# Nanobody swaps against an amino-acid N-acetyltransferase

The binder covers a helix near the N-terminus of the amino-acid N-acetyltransferase from Chitinimonas taiwanensis, along with neighboring loops. This surface mixes small hydrophobic side chains with polar and charged ones.

Target sequence: MHIEPISDLRAAQQLLAAMDLPYADLATLPDLTLVGMHSAGELVAMAGIEGHAQIGLLRSLAVAPAYRQQGLASQLIAHLEQLARQQGRHTLYLLTTSAEAFFVRHGYQAIAREAAPPALRQTSQFSTLCPASARILSKPLT

Starting nanobody (VHH), 113 residues: DVQLQASGGGSVQAGGSLRLSCVASQNILSFLVMGWYRQVPGSQRERVALIGDRGTIYAGSVEGRFTISRDNAKNSIYLQMNNLKPEDSAVYYCRAADYRDYWGQGTQVTVSS

All structures and outcomes here are computed predictions, and none comes from an assay. Numbering runs sequentially along each chain and follows no antibody scheme. Each step makes one swap in the baseline, the best binder so far.

## 1. R54G

R54, in CDR2, lies against target D8, R10 and A11. It forms a salt bridge with D8 and a backbone hydrogen bond with target Q14, and sits near R10's positive charge. The binder bearing R54G is predicted to underperform the baseline by a wide margin. No reliable complex emerges, plausibly because glycine removes the salt bridge and packing while loosening the loop. R54 stays.

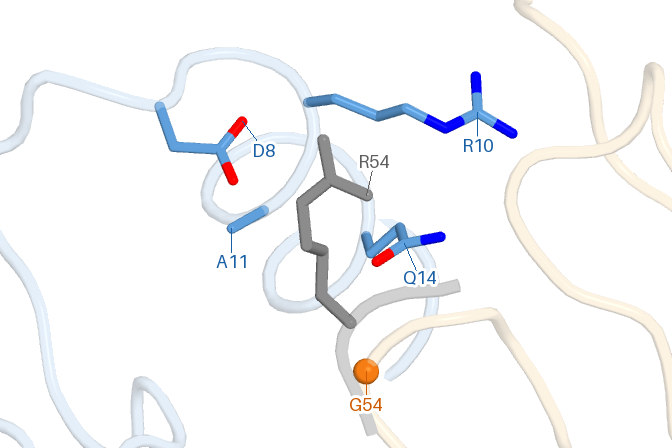
R54G beside target D8, R10, A11 and Q14, with the old side chain gray, the new one orange and target residues blue. Throughout, dashed lines are the polar contacts of just the one model drawn; the description keeps to bonds found in a majority of the models.

## 2. G52A

G52, in CDR2, only grazes target Q14. Introduce G52A and what you get is no real shift in predicted binding. Alanine also just brushes Q14. Binder L32 gains a backbone hydrogen bond to Q14 as binder D53 loses one, and binder R54 leaves target R10. A methyl seems tolerated, but G52 stays.

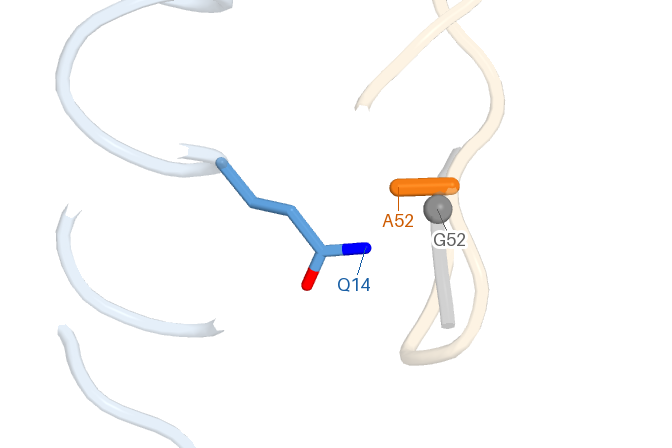
G52A beside target Q14.

## 3. D98N

D98, in CDR3, makes a backbone hydrogen bond with target Y23. The prediction flags D98N as probably indistinguishable from the baseline. Asparagine keeps that bond, suggesting that the negative charge matters little here. The swap is not kept.

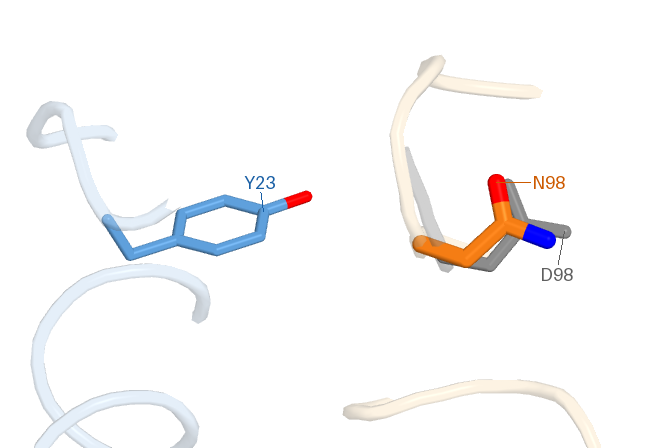
D98N next to target Y23.

## 4. L50W

L50, in CDR2, rests on target A18. L50W, compared with the baseline, produces roughly equivalent predicted binding. Tryptophan reaches target A18, M19 and P65, but binder I57 loses M19 and P65, and binder G55 loses its backbone bond to target Q14. The ring seems mostly to take over a neighbor's contacts. L50 stays.

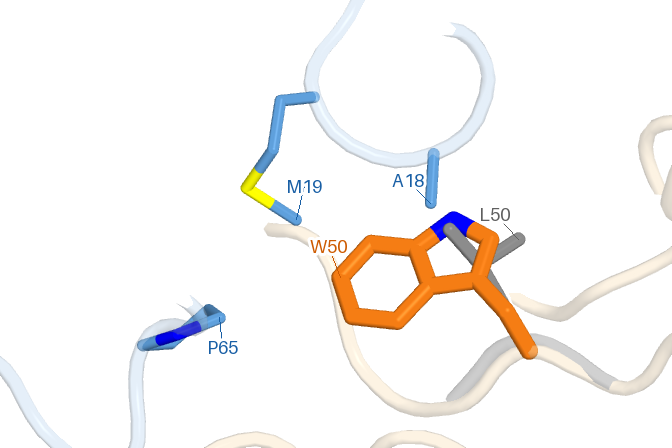
L50W with target A18, M19 and P65.

## 5. D98P

This swap puts proline where D98 makes its backbone bond with target Y23. In the model, D98P appears to impair binding. No dependable binding geometry is found. Since asparagine is tolerated, the likely cause is proline's constrained backbone or missing amide hydrogen. The baseline is unchanged.

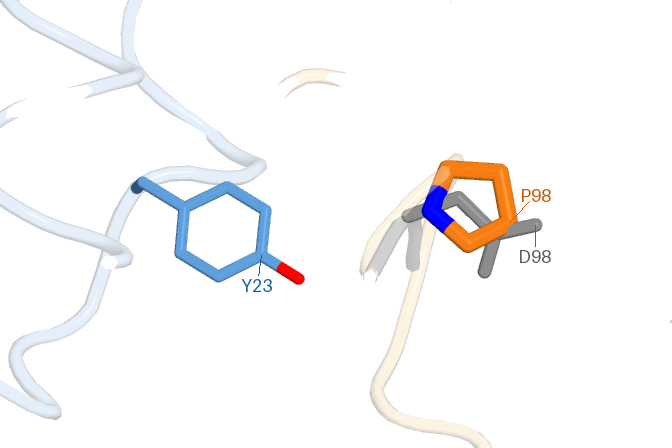
D98P next to target Y23.

## 6. R54K

R54 pairs with target D8 while lying close to the like-charged target R10. The binder bearing R54K is predicted to outperform the baseline. Lysine keeps the salt bridge and the backbone bond to target Q14, and lies along target R10, A11 and Q14 without the close approach of positive charges. Unlike glycine, it probably eases repulsion while preserving the attraction. R54K is carried forward.

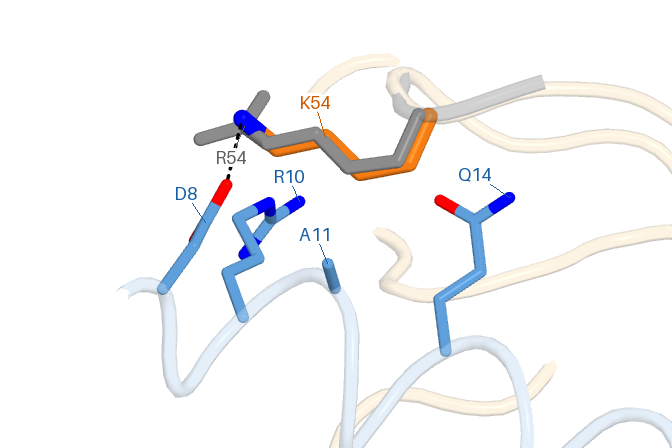
R54K among target D8, R10, A11 and Q14.

## 7. D53S

D53, in CDR2, forms a salt bridge with target R10 and a backbone hydrogen bond with target Q14. Introduce D53S and what you get is a steep decline in predicted binding. The binder can no longer be placed with confidence. Neutral serine cannot replace the salt bridge, which probably anchors this loop. D53 stays.

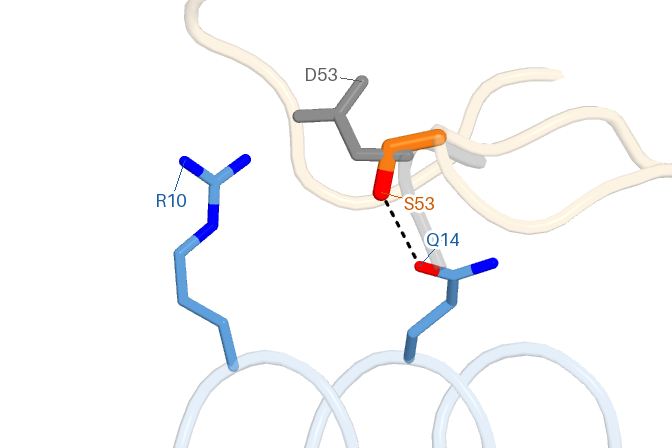
D53S facing target R10 and Q14.

## 8. L32I

L32, in CDR1, contacts target R10, Q13, Q14, A17 and Y23. The prediction flags L32I as probably tighter than the baseline. Isoleucine keeps only Q13, Q14 and Y23, while binder Y99 gains a backbone hydrogen bond to Y23. Branching closer to the backbone may help seat the adjacent CDR3. L32I joins R54K in the baseline.

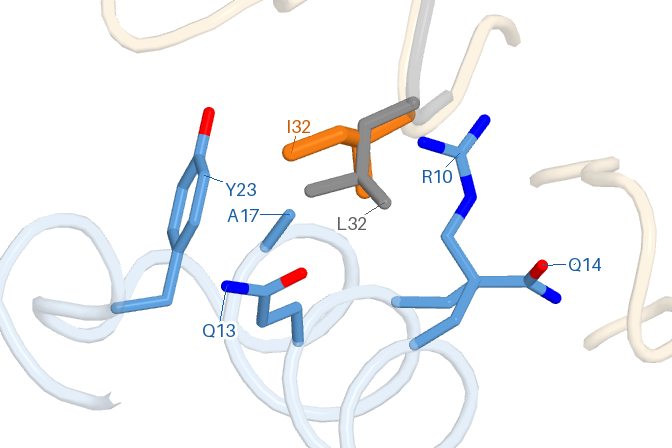
L32I with target R10, Q13, Q14, A17 and Y23.

## 9. A97I

A97, in CDR3, makes only glancing contact with target Y23. A97I, compared with the baseline, produces much looser predicted binding. There is no trustworthy complex to inspect, but isoleucine may crowd the interface or distort CDR3. A97 stays.

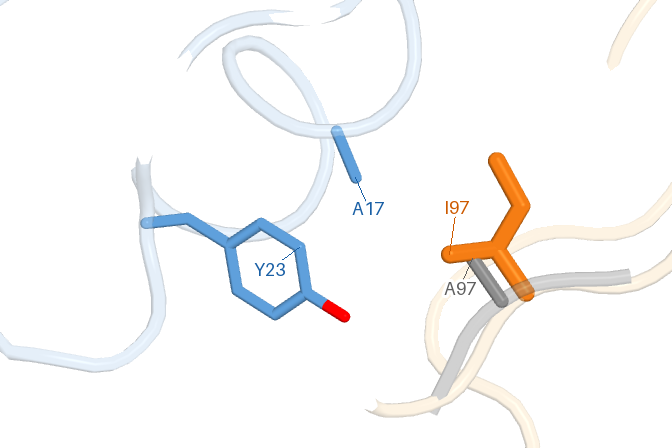
A97I near target A17 and Y23.

## 10. G55I

G55, in CDR2, makes a backbone hydrogen bond with target Q14. In the model, G55I appears to improve binding. Isoleucine trades that bond for packing against target Q14 and E42. Q14 also gains a backbone bond with binder I32, packing with binder V33 and a hydrogen bond with binder D53. The added side chain likely fills space and helps enclose Q14. G55I is carried forward.

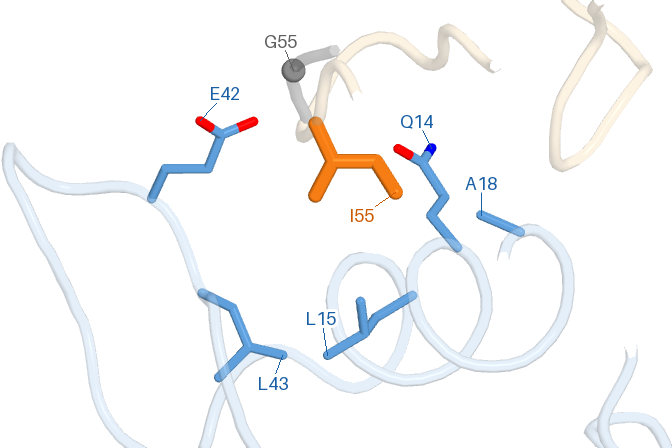
G55I among target Q14, L15, A18, E42 and L43.

## 11. G52L

G52 still only skims target Q14. The binder bearing G52L is predicted to underperform the baseline. Leucine presses against Q14, but the binder shifts: its V33 leaves Q14, and its framework Y37 loses a hydrogen bond and packing with target D20. Leucine seems to need more room than this site offers. G52 stays.

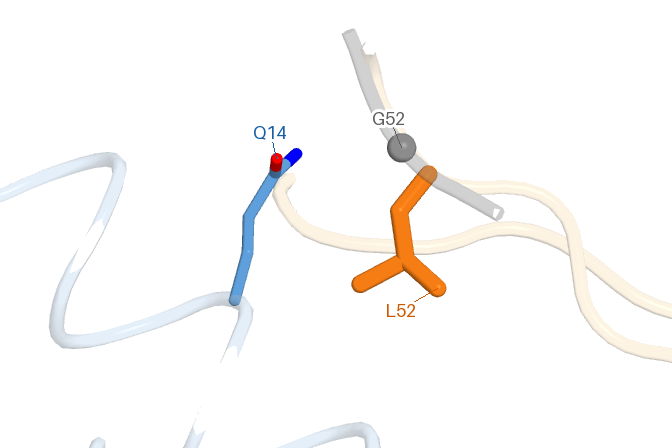
G52L beside target Q14.

## 12. I55F

I55 sits against target Q14 and E42. Introduce I55F and what you get is a decline in predicted binding. Phenylalanine keeps Q14 but exchanges E42 for target A18. The binder moves, its Y37 loses target D20, and its R70 approaches the like-charged target R10. The ring is probably the wrong size or shape for the space isoleucine fills. I55 stays.

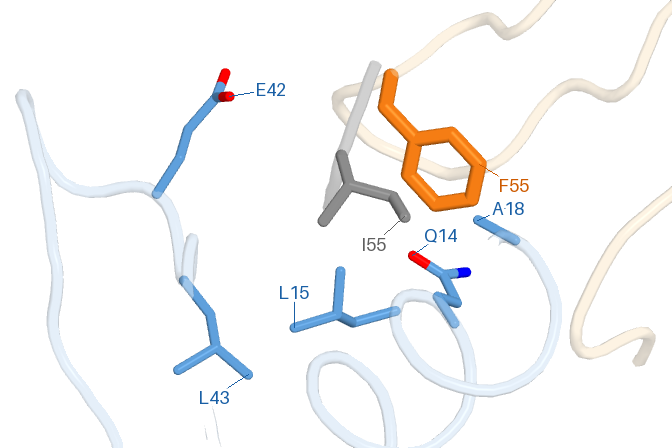
I55F among target Q14, L15, A18, E42 and L43.

## 13. L50W

L50 still rests on target A18, now in a baseline carrying R54K, L32I and G55I. The prediction flags L50W as probably far looser than the baseline. Tryptophan reaches only A18 this time, while binder V33 loses target Q14 and binder Y37 loses target D20. The revised interface may have less room for a ring that is tolerated in step 4, though no single carried swap can be blamed. L50 stays.

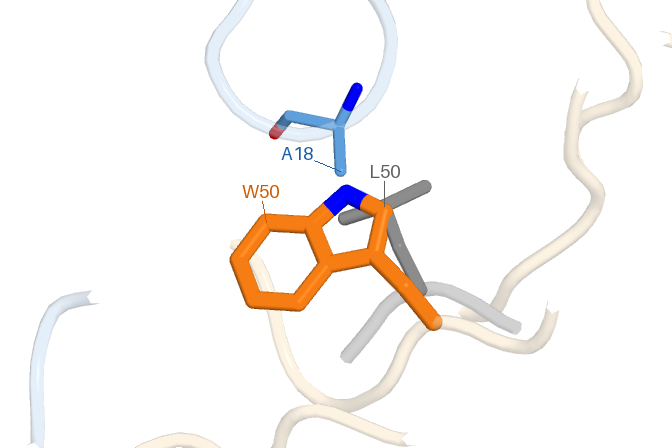
L50W next to target A18.

## 14. G52R

G52, at the edge of contact with target Q14, becomes a long, positive residue. G52R, compared with the baseline, produces much looser predicted binding. No convincing bound arrangement emerges. Alanine, leucine and arginine together suggest a size limit, although alanine is tested on an earlier baseline and arginine also adds charge. G52 stays.

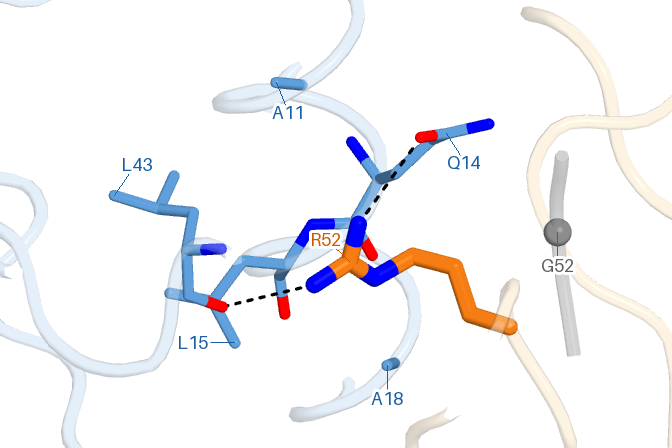
G52R with target A11, Q14, L15, A18 and L43.

## 15. R95Y

R95, in CDR3, forms a salt bridge with target D20 and a hydrogen bond to the backbone of target A17. In the model, R95Y appears to impair binding. Tyrosine finds no lasting target contact, and binder Y37 loses D20. Binder R47 gains a bond to the A17 backbone but loses one to target M19. The weakened network around D20 probably explains the decline. R95 stays.

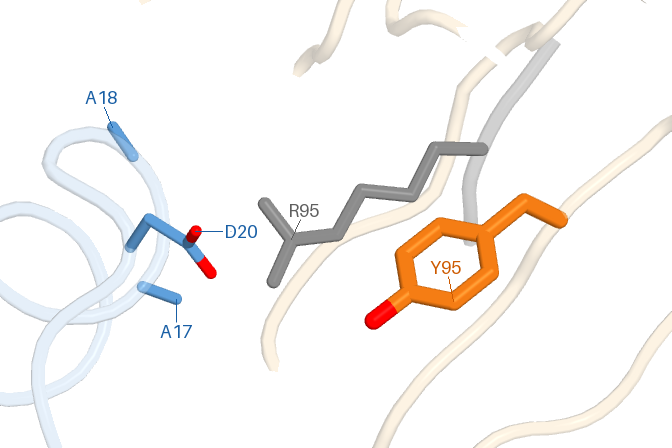
R95Y near target A17, A18 and D20.

## 16. Y58M

Y58, in CDR2, lightly brushes target P65. The binder bearing Y58M is predicted to perform like the baseline. Methionine is equally peripheral, which likely explains the result, despite added packing of binder K54 on target D8 and binder I55 on target L15. Y58 stays.

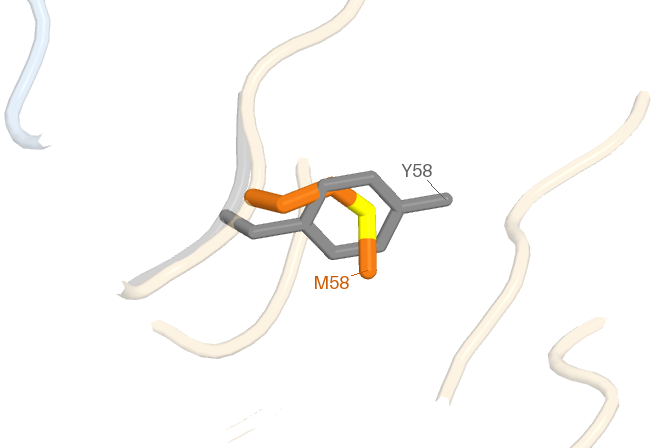
Y58M, with no target residue close enough to be drawn.

## What this target wants from a binder

The best design comes from step 10 and carries L32I, R54K and G55I. It is predicted to bind far better than the start, with a confidently modelled interface.

Final sequence: DVQLQASGGGSVQAGGSLRLSCVASQNILSFIVMGWYRQVPGSQRERVALIGDKITIYAGSVEGRFTISRDNAKNSIYLQMNNLKPEDSAVYYCRAADYRDYWGQGTQVTVSS

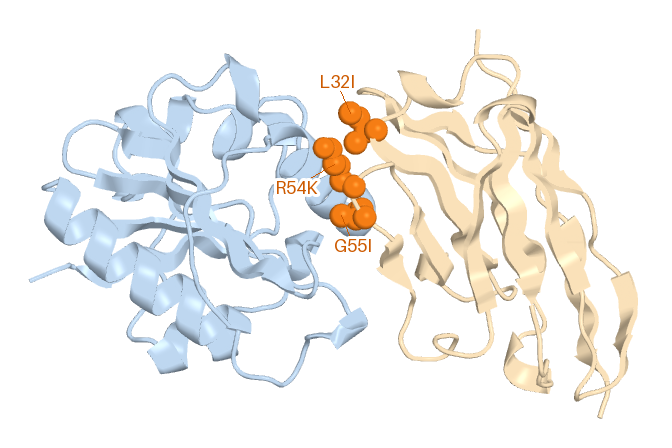
The final complex, with the target pale blue, the binder pale orange and the side chains changed by L32I, R54K and G55I as orange spheres.

The predictions favor a binder that surrounds target Q14 with moderately sized aliphatic side chains and hydrogen bonds. Isoleucine suits binder positions 32 and 55, with binder V33 alongside.

They also favor matched charges at both ends of the helix. Binder D53 pairs with target R10, and lysine at binder 54 pairs with target D8, apparently with less repulsion than arginine. At the other end, binder R95 holds target D20 together with framework Y37 and R47, neither of which is varied here.

The predictions argue against removing the charges at binder 53, 54 and 95, and against bulk where the fit seems close. That means keeping binder 52 and 97 small, retaining leucine at 50, and avoiding phenylalanine at 55 and proline at 98. A new local contact seems to be worth little when it costs the binder its hold around target D20.